Side-chain swaps in a minibinder against a cupin domain-containing protein

The target was a cupin domain-containing protein from Actinomycetes.

Target sequence: MTSDQTQPTTAERYRVSSDAVAPDGNLLAEDGWIDMEVRWLITADSVGARQTVVGRTVLQPGSKHDIHRHPHAEEWEYVVSGTAVKHVGPDSVRLKAGDVVFVPANVFHGLENASTTEPVVTIWGYSGAATLDAAGYELPSEEHA

Starting binder sequence: MKKYRYYLSEEIKRALKKFGFDYFNPSPLKHLTKKEAKVVYELYKDFYKAYKELKKELEETGDNSSESKYLLRYYKEMYKYFRNSYKKYLKQ

All structures and outcomes described here were computed, and none was tested in the laboratory.

The first mutant changed binder lysine 76 to arginine and glutamate 77 to glutamine, and was predicted to bind far more weakly than the starting design. Both sites lay in helix 3, where Glu77 had rested against target Pro140 and Lys76 had no lasting partner. The mutant could not be placed reliably on the target, a collapse those sparse contacts did not explain.

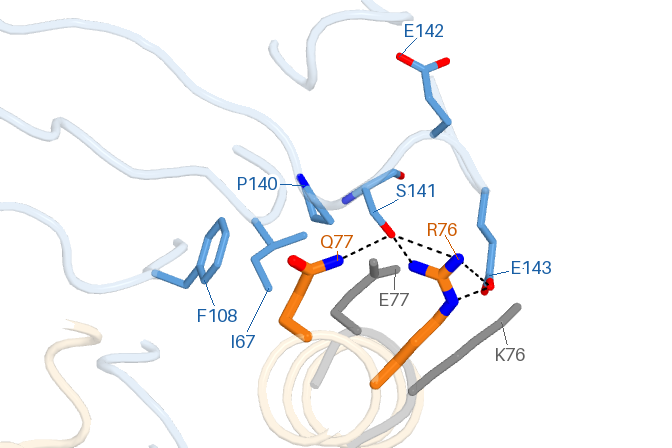
Glutamate 77 to glutamine and lysine 76 to arginine near target Pro140 and Glu142, with old side chains gray, new ones orange and target residues blue. Throughout, dashed lines are the polar contacts of just the one model drawn; the text goes by what most predictions agree on, which may be fewer bonds.

Swapping tyrosine 70 to tryptophan improved predicted binding. From helix 3, the tyrosine had packed against target Ile67 and His87 and hydrogen-bonded to the backbone of target Gly89. Tryptophan kept all of this and also reached target His109 and Gly110, although binder Glu67 lost touch with target Val85. The larger indole probably covered this surface more fully while still offering a hydrogen-bond donor. This mutant became the baseline.

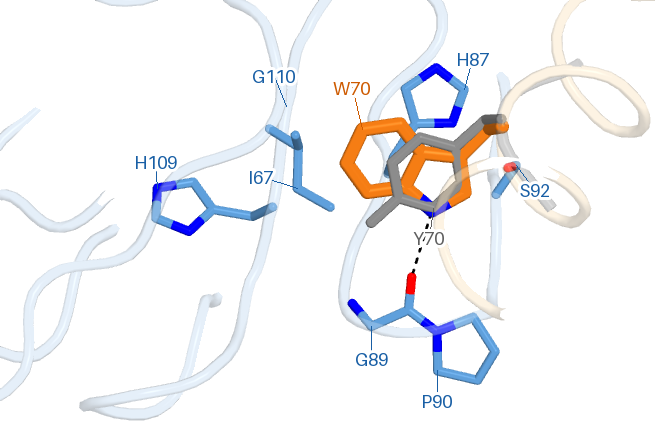
Tyrosine 70 to tryptophan, with target Ile67, His87, Gly89, His109 and Gly110.

Phenylalanine 24 to tyrosine, tyrosine 74 to arginine and lysine 80 to glutamate together reduced predicted binding sharply, leaving no trustworthy pose. Loop residue Phe24 had touched target Pro90, while in helix 3 Tyr74 had covered target Gly89 and Pro90, and Lys80 had met target Glu142. Losing a flat ring over that turn, or putting an acid beside another acid, could each have hurt.

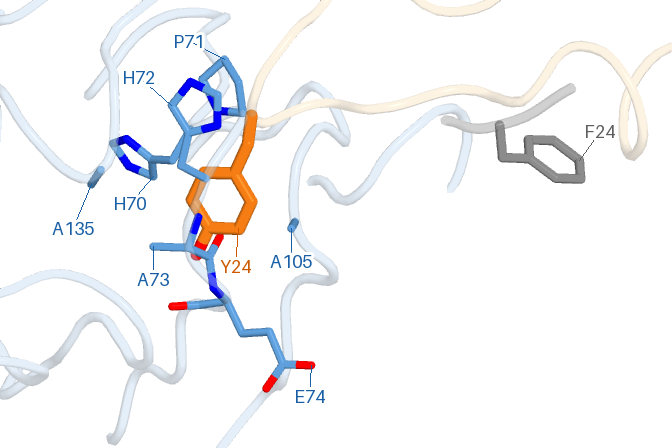
Phenylalanine 24 to tyrosine, with the mutant laid onto the earlier pose and target His70, Pro71 and His72 drawn.

A mutant combining arginine 5 to tyrosine with tyrosine 74 to leucine was predicted to bind much more weakly, and its position on the target was uncertain. Arg5, in a binder loop, had no stable contact in the baseline. Suspicion therefore fell on the loss of the Tyr74 ring from target Gly89 and Pro90, though that swap was never made alone.

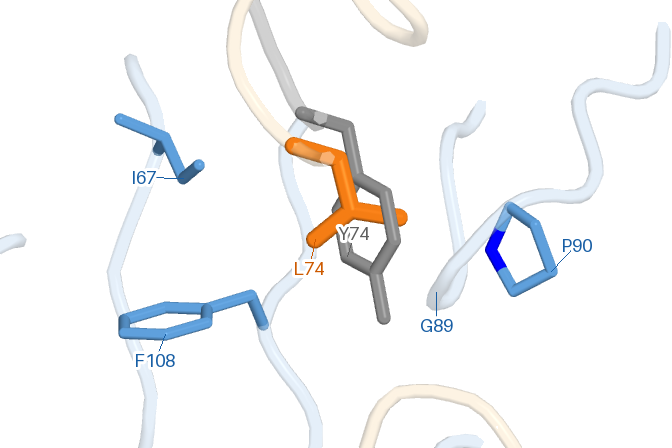
Tyrosine 74 to leucine, with target Gly89, Pro90 and Phe108.

With leucine 29 to isoleucine, glutamate 36 to glutamine and tryptophan 70 to tyrosine, predicted binding was reduced. Neither loop position 29 nor position 36 in helix 2 engaged the target steadily, before or after. The pose shifted, and Tyr70 fell short of target His109 and Gly110, while binder Glu67 regained target Val85. This mirrored the earlier swap at position 70 and supported the value of the larger ring.

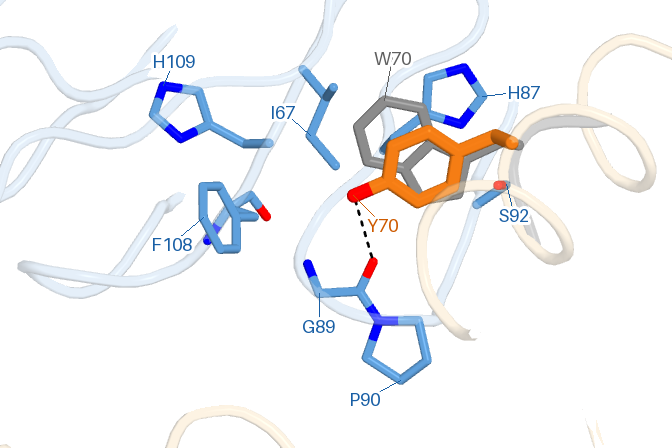
Tryptophan 70 to tyrosine, with target Ile67, His87, Gly89 and His109.

Glutamate 77 to leucine was predicted to be tolerated, with no real gain. Leucine kept the contact with target Pro140 and added target Phe108. As the pose shifted, binder Pro26 picked up Phe108 and binder Met78 lost it, and binder Arg73 came near the like charge of target Lys64. Gains and losses may have cancelled, and the baseline kept its glutamate.

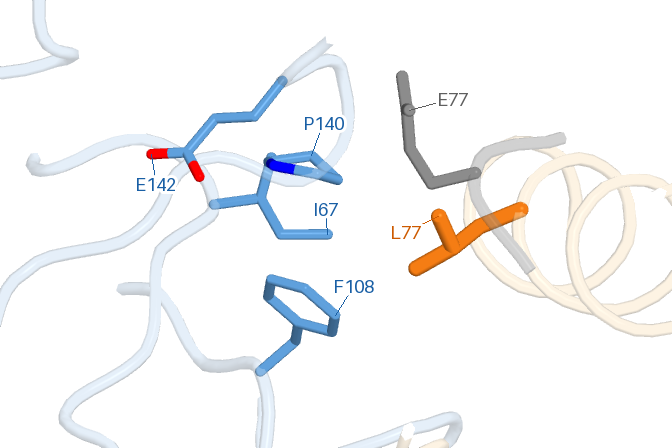
Glutamate 77 to leucine, with target Phe108 and Pro140.

Pairing phenylalanine 24 to tyrosine with tyrosine 81 to methionine gave a mutant predicted to bind more tightly. Tyr24 held on to target Pro90 and added target Val107. In helix 3, Tyr81 had only grazed target Arg69 and Ser141, whereas the flexible, nonpolar methionine settled against target Phe108. Either swap could have supplied the gain, and both entered the baseline. In hindsight, Tyr24 was an unlikely sole cause of the earlier triple mutant's collapse.

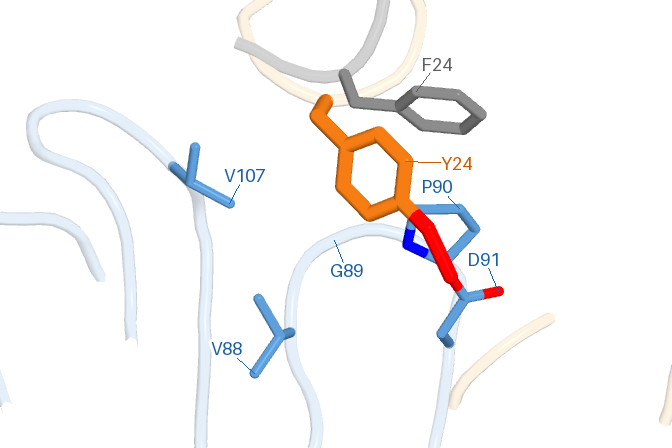
Phenylalanine 24 to tyrosine, with target Val88, Pro90, Asp91 and Val107.

Glutamate 67 to methionine, tryptophan 70 to valine and methionine 78 to tyrosine were jointly predicted to be very damaging. The binder adopted a different pose. Glu67 had touched target Ser92 and formed a salt bridge with target Arg94, but the uncharged methionine lay against target His87 and Pro90. Val70 exchanged the tryptophan's whole patch for target Phe108, and Tyr78 left Phe108 to brush target Pro90. Helix 3 had apparently lost the side chains that held it in register.

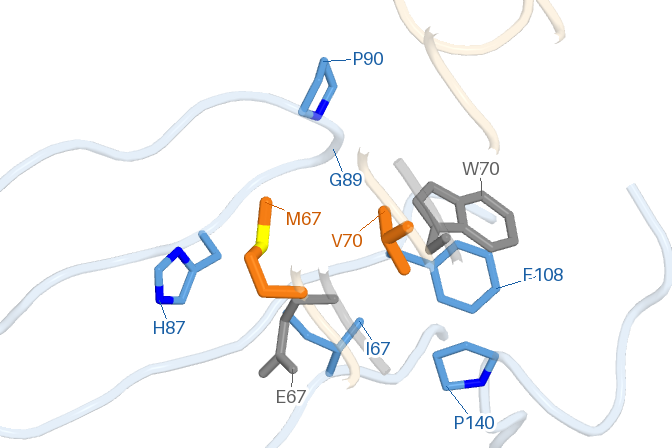
Tryptophan 70 to valine and glutamate 67 to methionine, with the old binder laid onto the new pose near target His87, Pro90 and Phe108.

Changing tyrosine 74 to threonine and methionine 78 to isoleucine greatly reduced predicted binding, and no dependable complex emerged. Tyr74 had lain over target Gly89 and Pro90, and Met78 against target Phe108. Both replacements were shorter and branched at the beta carbon, so they may have lacked reach and suited the helix less well.

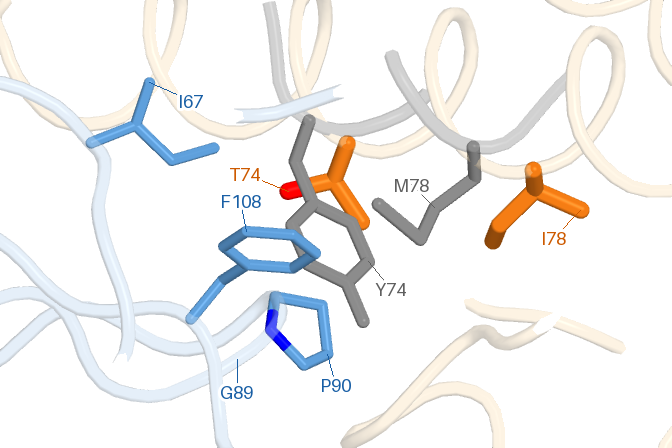
Tyrosine 74 to threonine and methionine 78 to isoleucine, with target Gly89, Pro90 and Phe108.

The single swap of methionine 81 to threonine was predicted to be severely damaging. Threonine found no steady partner where methionine had reached target Phe108. Binder Met78 also lost that ring, and binder Arg5 and Ser66 lost their packing against target Pro90 and Val85, respectively. New contacts from binder Trp70 to target Phe108 and binder Arg73 to target Ile67 did not compensate. A short polar residue here seemed to unsettle the wider interface in a way that neither methionine nor tyrosine had.

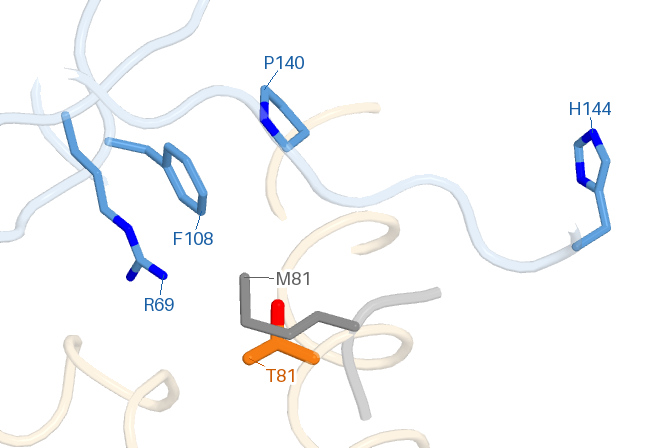
Methionine 81 to threonine, with target Arg69, Phe108 and Pro140.

Serine 27 to threonine left predicted binding essentially unchanged. Either residue in this binder loop hydrogen-bonded to target Arg69 and Asn106, so the shared hydroxyl probably sufficed and the extra methyl added little. Serine stayed in the baseline.

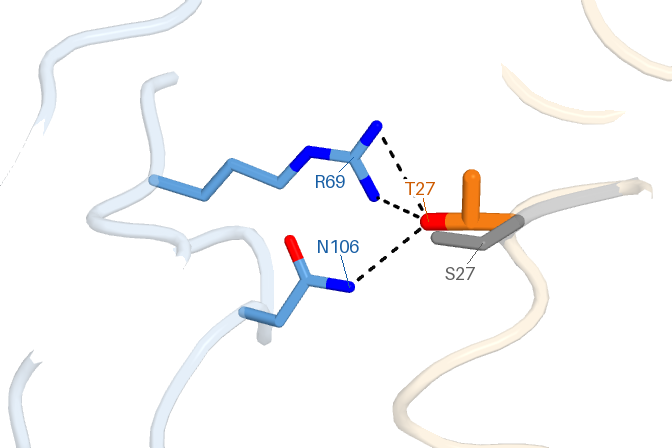
Serine 27 to threonine, with target Arg69 and Asn106.

Leucine 29 to proline, serine 66 to isoleucine and lysine 88 to arginine were together predicted to be advantageous. In helix 3, Ser66 had touched target Val85 and hydrogen-bonded to target Glu112, and isoleucine gave up that bond to pack against both. Arg88 preserved the salt bridge to target Glu143, and Pro29, like the leucine, made no lasting contact. Binder Glu67 regained target Val85, while binder Arg5 lost target Pro90 and its salt bridge to target Asp91. Better nonpolar packing by Ile66 was a plausible cause, though not an isolated one. All three swaps were carried forward.

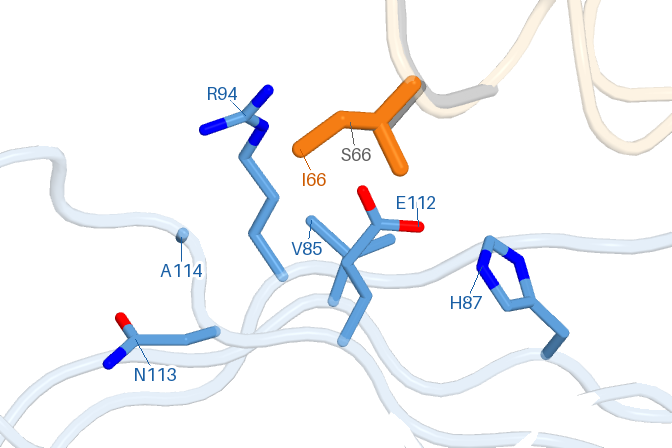
Serine 66 to isoleucine, with target Val85, His87 and Glu112.

A mutant carrying methionine 78 to phenylalanine, lysine 80 to leucine and arginine 88 to glutamine was predicted to bind far more weakly. Phe78 did not keep methionine's hold on target Phe108, and neutral Gln88 lost the salt bridge to target Glu143. Position 80 merely traded a glancing contact with target Ser141 for one with His144. Binder Trp70 gained target Pro90 and binder Met81 returned to target Phe108, but the losses presumably mattered more.

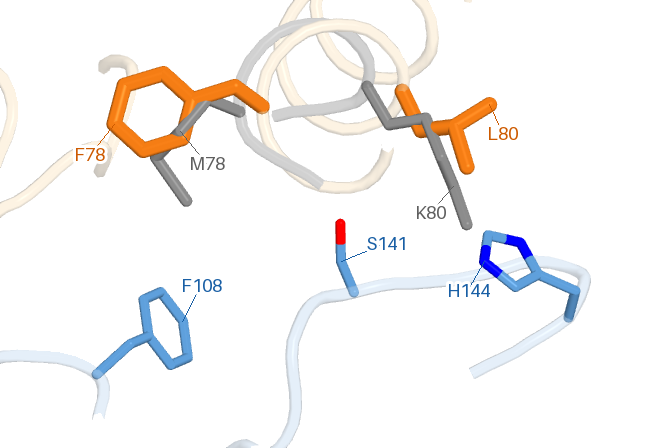
Lysine 80 to leucine and methionine 78 to phenylalanine, with target Phe108, Ser141 and His144.

After swaps of tyrosine 23 to phenylalanine, tryptophan 70 to glutamine and arginine 73 to methionine, predicted binding was drastically reduced and the binder had no reliable placement. Loop residue Tyr23 had packed against target Pro90 and Asp91 and hydrogen-bonded to the latter, while Arg73 had paired with target Asp66. A hydroxyl, a positive charge and the broad indole all went at once, so their costs could not be separated.

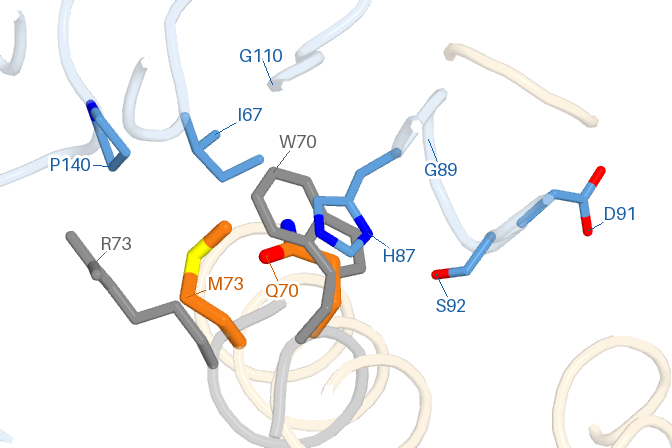
Tryptophan 70 to glutamine and arginine 73 to methionine, with target Ile67, His87, Gly89 and Gly110.

Asparagine 25 to histidine with glutamate 77 to alanine reduced predicted binding. In the binder loop, Asn25 had skimmed target Arg69 and Ala105 through Val107, and histidine made no consistent contact. Ala77 still touched target Pro140, but binder Glu67 slipped off target Val85. These small changes did not clearly account for the result.

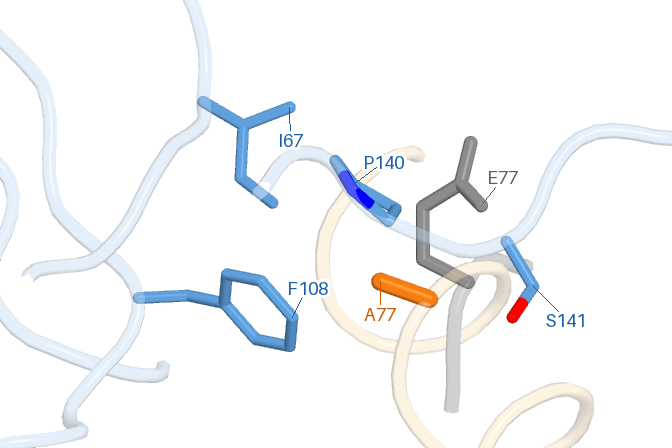
Glutamate 77 to alanine, with target Phe108, Pro140 and Ser141.

Tyrosine 24 to phenylalanine plus isoleucine 66 to glutamate was predicted to be damaging. In this baseline, Tyr24 had packed against target Val88, Pro90, Asp91 and Val107 and hydrogen-bonded to Asp91. Phenylalanine, lacking the hydroxyl, kept only Val107. Glu66 lost target Val85 and brought its negative charge beside target Glu112. Both the missing hydrogen bond and the repulsion may have contributed.

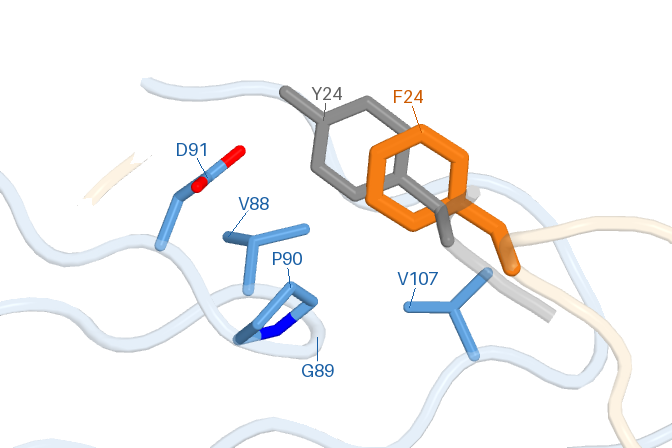
Tyrosine 24 to phenylalanine, with target Val88, Pro90, Asp91 and Val107.

The best design overall therefore differed from the start by Tyr24, Pro29, Ile66, Trp70, Met81 and Arg88. It was predicted to bind far more tightly than the starting binder, through a confidently modelled interface.

Final binder sequence: MKKYRYYLSEEIKRALKKFGFDYYNPSPPKHLTKKEAKVVYELYKDFYKAYKELKKELEETGDNSIESKWLLRYYKEMYKMFRNSYKRYLKQ

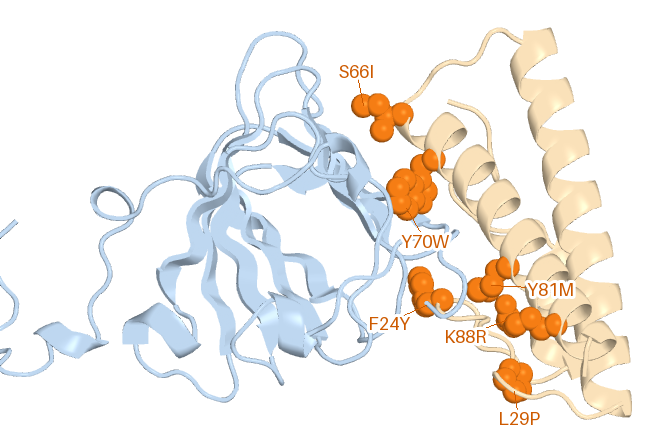
The whole final complex, with the target pale blue, the binder pale orange and side chains that differ from the start as orange spheres.

The predictions favored a binder whose helix 3 carried most of the interface. The clearest preference was for tryptophan at position 70, spanning target Ile67, His87, His109 and Gly110 and bonding to the Gly89 backbone. Target Pro90 was surrounded by binder Leu8, Tyr23, Tyr24, Leu71 and Tyr74, with the two loop tyrosines also hydrogen-bonding to target Asp91. Nonpolar isoleucine suited position 66 beside target Val85, and methionines suited positions 78 and 81 near target Phe108, although only Met78 held that contact steadily in the final model. Around this core, binder Glu67, Arg73 and Arg88 complemented the charges of target Arg94, Asp66 and Glu143, respectively. Position 27 accepted serine or threonine, and position 77 glutamate or leucine.

The predictions argued most directly against a smaller side chain at position 70 and against threonine at 81. On the evidence of combined swaps only, they also disfavored removing the ring at 74, putting an aromatic or beta-branched residue at 78, placing an acid at 66, dropping the hydroxyls at 23 and 24, and neutralizing the salt bridges.